# Reshaping a minibinder for a DUF6788 protein

The target is a DUF6788 family protein from Propionibacteriales, possibly a single domain of it.

Target sequence: MVVVFEQWSAAELEAERRRLAESLAGLSDFTPASLHEEWRRCGKPTCRCARPGDPGHGPRHRLVRRQAGRVVTRQVPAGLVAEYRERTGRWADFQQACGRLAEVNAELDRRRLLAGVPDRRPVTDAEKGGSKPGSTPAG

Starting 65-residue minibinder: MKEDFLDKFDENDESDRFFIYQLEKRGQSFEEFAKSFKSDEEFDKAFDELWNGEDLSLLREFLAQ

Structure prediction before any mutation:
Amino acid sequence: MVVVFEQWSAAELEAERRRLAESLAGLSDFTPASLHEEWRRCGKPTCRCARPGDPGHGPRHRLVRRQAGRVVTRQVPAGLVAEYRERTGRWADFQQACGRLAEVNAELDRRRLLAGVPDRRPVTDAEKGGSKPGSTPAG
Amino acid sequence: MKEDFLDKFDENDESDRFFIYQLEKRGQSFEEFAKSFKSDEEFDKAFDELWNGEDLSLLREFLAQ
Repeated sequence: MVVVFEQWSAAELEAERRRLAESLAGLSDFTPASLHEEWRRCGKPTCRCARPGDPGHGPRHRLVRRQAGRVVTRQVPAGLVAEYRERTGRWADFQQACGRLAEVNAELDRRRLLAGVPDRRPVTDAEKGGSKPGSTPAG
Repeated sequence: MKEDFLDKFDENDESDRFFIYQLEKRGQSFEEFAKSFKSDEEFDKAFDELWNGEDLSLLREFLAQ
């Protein structure tokens, strides 16, 4: 979903920044990986997994991440899958919140940079997210 | 069967090594494991249990190496 921060006031953007900071703090105990499922056919011709359309034996669950240019994996036993789904879910939410925070800051920066261009009219407080020097429209 | 599975075995893959480690703790090669069952259904269940890594204490032992 595309969020149009250009339509938000500076006060709304700053409030969203504070909310995201709080959200990030609450998500910090995460597992920095994705949780993957894997099926494998055992190769026995009489096994149900040899049938066309059968997904194979599985799933086994693995944590997968890239570290120092290498793919690193670690198996998650079945009894811990629910826990690691939550923990990797917190990592995904953390990344999403970071991305959203980046977009909030990028819009505030865009406004700050545009306000460095002389403003041909007086602009009242907060009209265009103008909590910063240079909050005047690019004009 | 045994060749097909072993052809896909990757000794650099921790999960594949753990699968074999579980068999080693049972005192079995994969071939011995596969032939130790009376039915395909029993084999499938046993294979899935090893594949899923259901033995948490054994996984902890394996990872502590």

The target's site is rich in positive side chains. It includes a largely looped stretch from Glu38 to Arg48, a segment from His57 to Arg62, and another from Thr73 to Leu80. All structures and binding outcomes here are predictions, untested by experiment.

Each step makes substitutions in the binder, starting from the best design so far.

## Step 1

Problem: What follows from changing phenylalanine 47 to glutamine?

Solution: Predicted affinity falls, and the starting design stays. In the binder's fourth helix, Phe47 rests against target Cys42 and His57. The variant cannot be placed reliably, but polar glutamine probably replaces the aromatic ring's packing poorly.

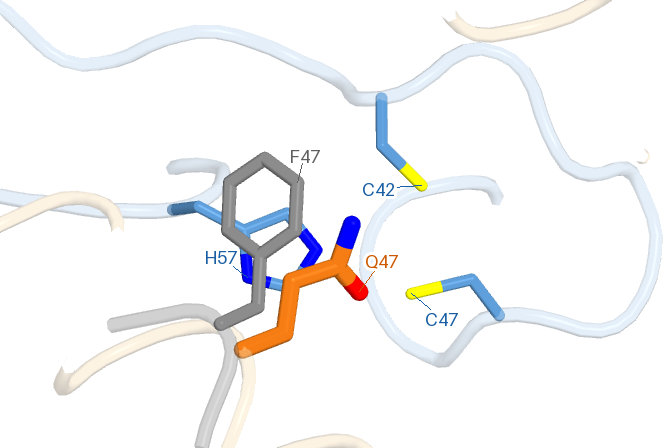
Phenylalanine 47 (gray) to glutamine (orange), with target Cys42, Cys47 and His57 in blue. Only one of the repeated predictions is pictured each time, with dashes for its possible hydrogen bonds; the description keeps to bonds found in a majority of the models.

## Step 2

Problem: What does changing aspartate 44 to glutamate do?

Solution: Predicted affinity rises, and the substitution is kept. Asp44, in the binder's fourth helix, touches only target His57. Glutamate also reaches target Cys47 and Arg48, hydrogen bonding to the latter's backbone, so extra length with the same charge seems useful. Elsewhere, the backbone of binder Ala34 gains a hydrogen bond to target Lys44.

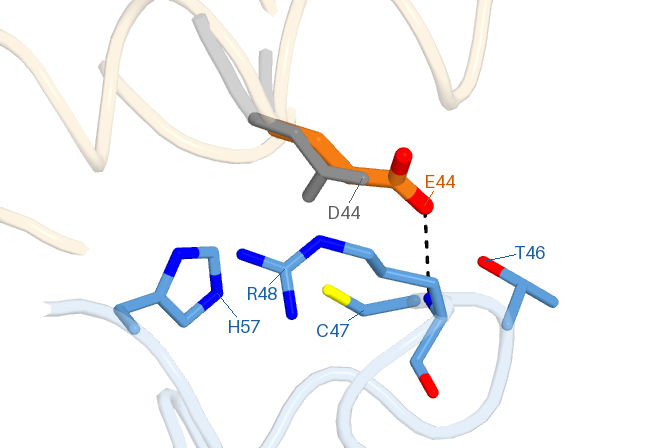
Aspartate 44 to glutamate, with target Thr46, Cys47, Arg48 and His57.

## Step 3

Problem: How does phenylalanine 47 to glutamine fare alongside tryptophan 51 to aspartate?

Solution: This is expected to be a far weaker binder and is dropped. Binder Trp51 lies against target Glu38, Arg40, His57 and Arg60, hydrogen bonding to the Glu38 and His57 backbones. No dependable pose emerges. The fall exceeds that in step 1, suggesting that small aspartate cannot replace the broad ring.

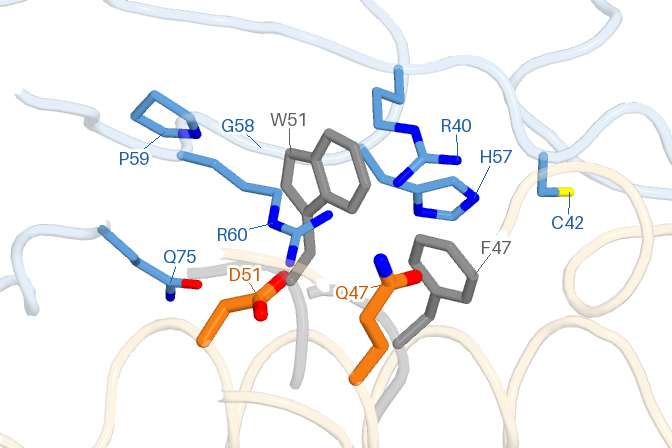
Tryptophan 51 to aspartate and phenylalanine 47 to glutamine, with target Arg40, Cys42, His57 and Arg60.

## Step 4

Problem: What comes of changing leucine 56 to valine?

Solution: Predicted affinity is about level, so leucine stays. In the binder's fifth helix, Leu56 grazes target Pro77 and Leu80, while valine sits against Pro77. Either hydrophobic side chain appears adequate.

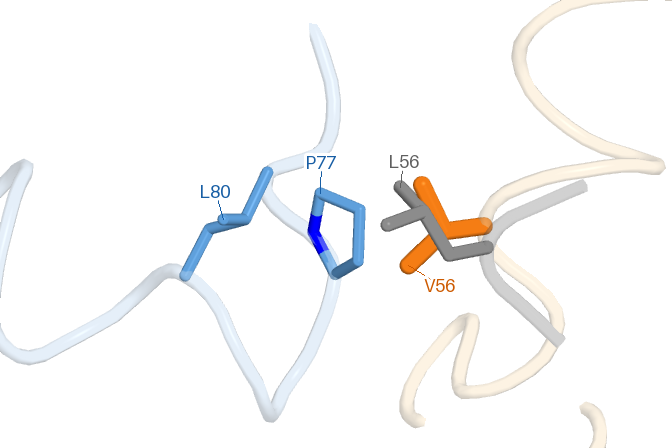
Leucine 56 to valine, with target Pro77 and Leu80.

## Step 5

Problem: What about lysine 8 to asparagine, phenylalanine 37 to lysine and leucine 56 to aspartate?

Solution: A weaker binder is expected, and none is kept. Binder Lys8 touches target Arg40, Phe37 has no lasting target contact, and Leu56 borders target Pro77 and Leu80. A charge may suit that nonpolar patch poorly, but the new arrangement is uncertain and any of the three could be responsible.

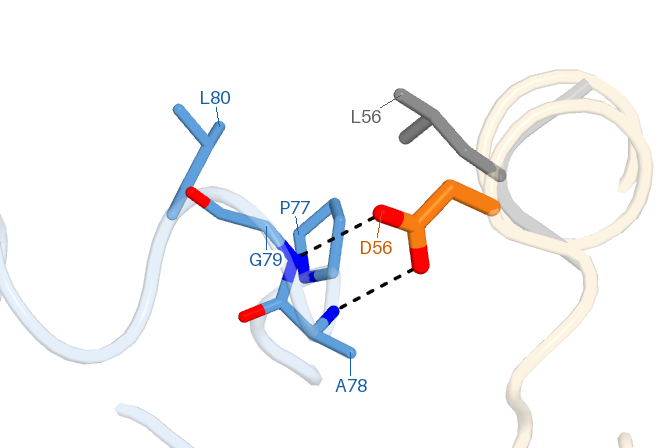
Leucine 56 to aspartate, with target Pro77, Ala78 and Leu80.

## Step 6

Problem: What is the effect of changing glutamate 44 to lysine?

Solution: Predicted affinity falls, so glutamate remains. Binder Glu44 hydrogen bonds to the backbone of target Arg48. Lysine's contacts are unresolved, but its side chain cannot accept a hydrogen bond and may be repelled by that arginine.

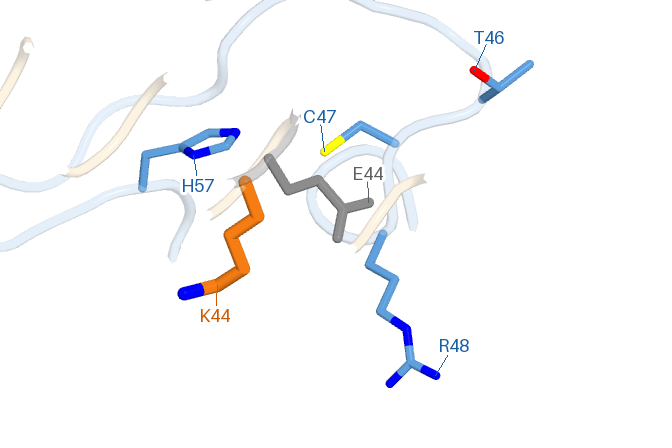
Glutamate 44 to lysine, with target Cys47, Arg48 and His57.

## Step 7

Problem: How do serine 15 to leucine and aspartate 16 to valine fare together?

Solution: The pair lowers predicted affinity and is discarded. In the binder's second helix, Ser15 hydrogen bonds to target Gln75, and Asp16 forms salt bridges with target Arg40 and Arg60. No reliable pose results. Hydrophobic side chains can make neither interaction, though the two effects cannot be separated here.

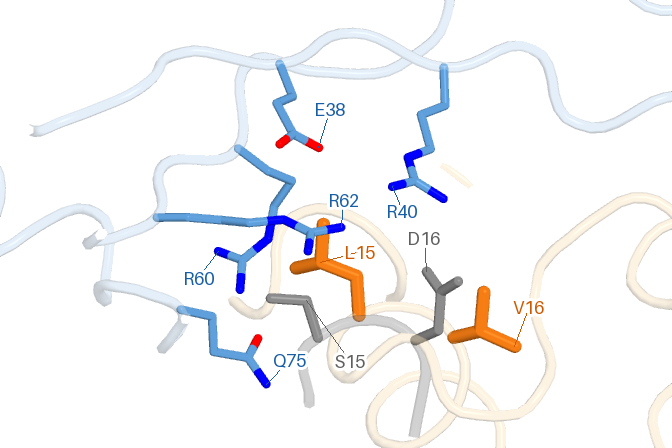
Serine 15 to leucine and aspartate 16 to valine, with target Arg40, Arg60 and Gln75.

## Step 8

Problem: What happens on changing aspartate 13 to tryptophan?

Solution: The variant is expected to be a weaker binder and is set aside. From a binder loop, Asp13 forms a salt bridge with target Arg62. Tryptophan's placement is unclear; lost charge or added bulk could explain the fall.

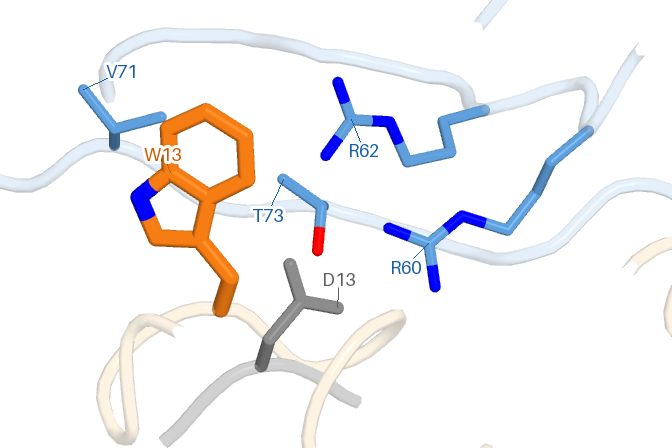
Aspartate 13 to tryptophan, with target Arg60, Arg62 and Thr73.

## Step 9

Problem: What results from glutamate 3 to arginine, serine 15 to tyrosine and serine 57 to glutamate?

Solution: Predicted affinity falls, leaving the best design so far unchanged. Binder Glu3 pairs with target Arg41, Ser15 nestles against target Arg60 and Gln75, and Ser57 has no consistent partner. Tyrosine may crowd the serine's space, but without a trustworthy structure the cause stays open.

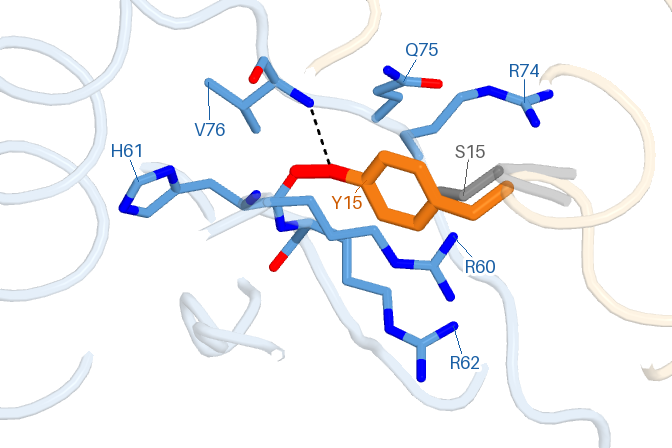
Serine 15 to tyrosine, with target Arg60, Arg62 and Gln75.

## Step 10

Problem: How does the design respond to changing aspartate 16 to glycine?

Solution: Predicted affinity falls sharply, so aspartate stays. The variant has no dependable pose. Glycine cannot form salt bridges with target Arg40 and Arg60, and may also loosen the binder's second helix.

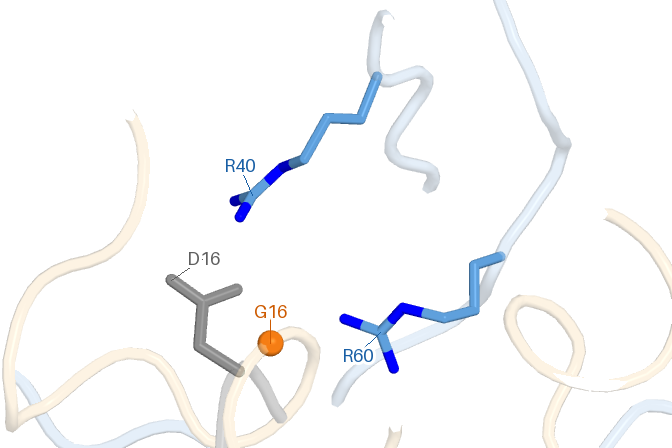
Aspartate 16 to glycine, with target Arg40 and Arg60.

## Step 11

Problem: What do glutamate 3 to lysine and glutamate 14 to phenylalanine do together?

Solution: A much weaker binder is expected, and both are dropped. Binder Glu3 and Glu14 form salt bridges with target Arg41 and Arg74, respectively. With the new contacts unresolved, the cause could be the combined charge shift, phenylalanine's nonpolar bulk, or both.

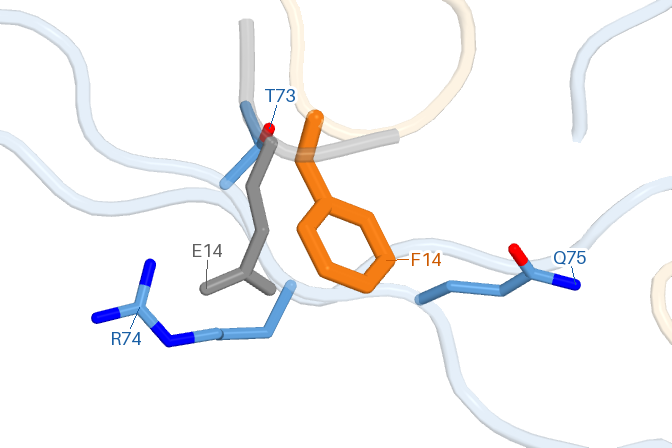
Glutamate 14 to phenylalanine, with target Thr73, Arg74 and Gln75.

## Step 12

Problem: What about serine 15 to phenylalanine, aspartate 48 to glutamate and glycine 53 to arginine?

Solution: Predicted affinity falls steeply, and none carries forward. Binder Asp48 pairs with target Arg48 and hydrogen bonds to target His57, while binder Gly53 skims target Gln75, Pro77 and Ala78. All three substitutions, including that of the small serine beside target Arg60, add bulk. Crowding is plausible, but no reliable model shows where.

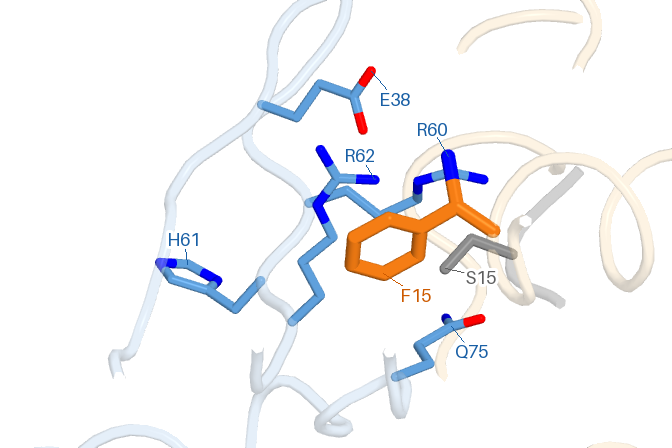
Serine 15 to phenylalanine, with target Glu38, Arg60 and Gln75.

## Step 13

Problem: What follows from lysine 2 to tyrosine, leucine 56 to valine and leucine 59 to tyrosine?

Solution: This is expected to be a stronger binder and becomes the best design so far. Binder Tyr2 lies against target Gly43 and Lys44, where lysine had no stable contact. Binder Tyr59 keeps leucine's contact with target Pro77 and adds a hydrogen bond to the target's Gln75 backbone. Binder Gly53 gains a backbone hydrogen bond with target Ala78, although some first-helix contacts disappear. Since valine alone was neutral in step 4, one or both tyrosines probably supply the gain.

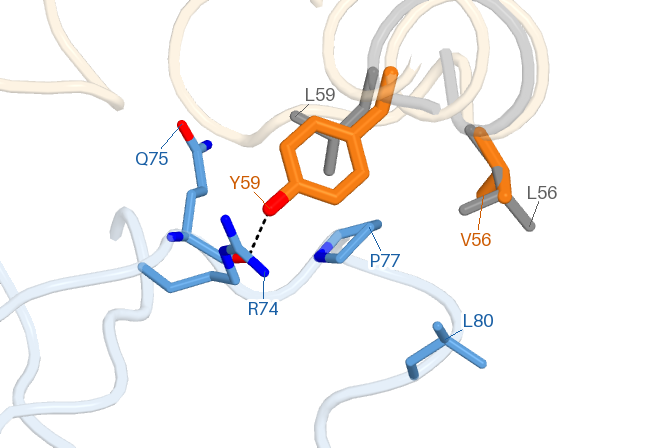
Leucine 59 to tyrosine and leucine 56 to valine, with target Gln75, Pro77 and Leu80.

## Step 14

Problem: What does changing glutamate 14 to glutamine do?

Solution: Predicted affinity rises, and glutamine is kept. This second-helix position gives up its salt bridge with target Arg74, instead resting against that arginine and hydrogen bonding to the target's Gln75 backbone. An amide can donate a hydrogen bond, unlike glutamate or phenylalanine, which may matter more here than charge.

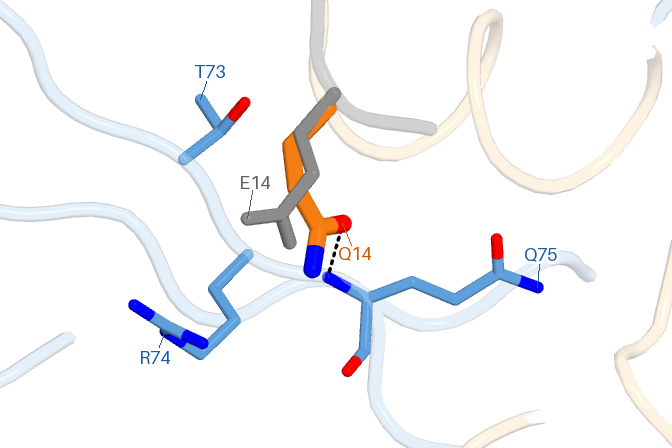
Glutamate 14 to glutamine, with target Thr73, Arg74 and Gln75.

## Step 15

Problem: How do methionine 1 to threonine, phenylalanine 47 to glutamate and tyrosine 59 to phenylalanine fare?

Solution: Predicted affinity falls a long way, and all are discarded. Binder Met1 touches target Pro45, Phe47 covers target Cys42 and His57, and Tyr59 bonds to the target's Gln75 backbone. The new pose is uncertain. Losing the Phe47 ring echoes step 1, but losing methionine or the tyrosine hydroxyl may contribute.

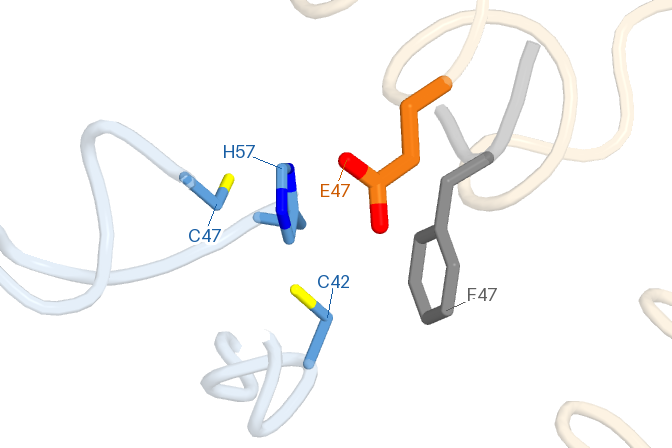
Phenylalanine 47 to glutamate, with target Cys42, Cys47 and His57.

## Step 16

Problem: What comes of glutamate 3 to lysine with phenylalanine 43 to tyrosine?

Solution: A stronger binder is expected, and both are kept. Binder position 3 now has no persistent target contact with either side chain. In the fourth helix, binder Tyr43 retains phenylalanine's contacts with target Cys42 and Lys44 and adds Cys47. That points toward tyrosine, though neither substitution is tested alone.

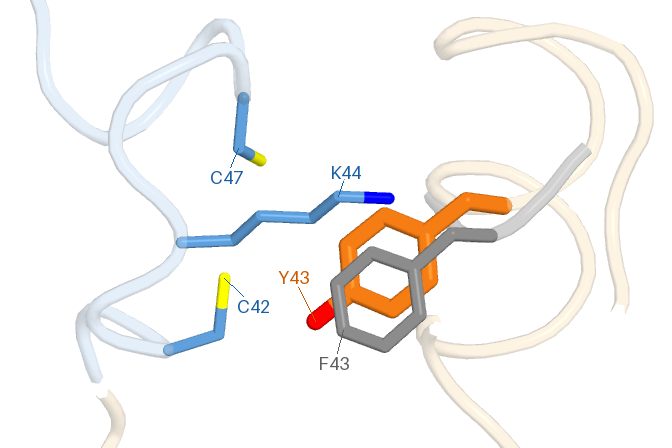
Phenylalanine 43 to tyrosine, with target Cys42, Lys44 and Cys47.

## What this target wants

The best design overall comes from step 16 and is expected to be a far stronger binder than the start. It carries Tyr2, Lys3, Gln14, Tyr43, Glu44, Val56 and Tyr59.

Final sequence: MYKDFLDKFDENDQSDRFFIYQLEKRGQSFEEFAKSFKSDEEYEKAFDELWNGEDVSLYREFLAQ

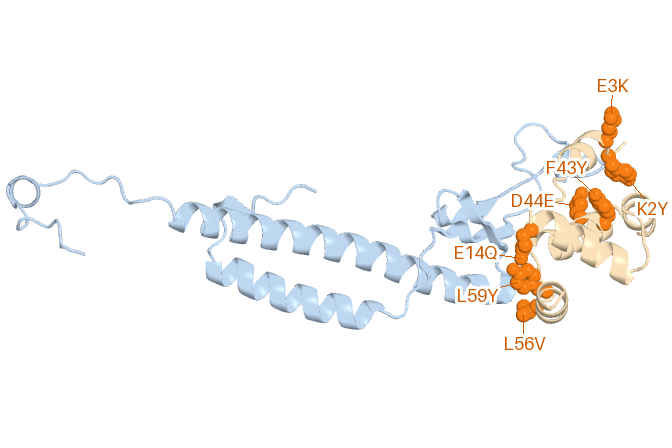
The final complex, with the target pale blue, the binder pale orange and substituted side chains as orange spheres.

The predictions favor an aromatic face on the binder's fourth helix: Phe47 against target Cys42 and His57, Trp51 beside target Arg40 and Arg60, and probably tyrosine at 43. They also favor well-placed acids, with binder Asp13 facing target Arg62, Asp16 bridging target Arg40 and Arg60, and Glu44 reaching the target's Arg48 backbone.

The target's Gln75 backbone appears to suit neutral hydrogen bond donors, namely binder Gln14 and possibly Tyr59. Binder Tyr2 may add useful packing, and position 56 accepts leucine or valine.

The predictions disfavor polar replacements for binder Phe47, a positive charge at 44, and loss of the acids at 13 or 16. On evidence from combined substitutions only, they also discourage bulk at binder position 15, phenylalanine at 14, and aspartate at 51 or 56.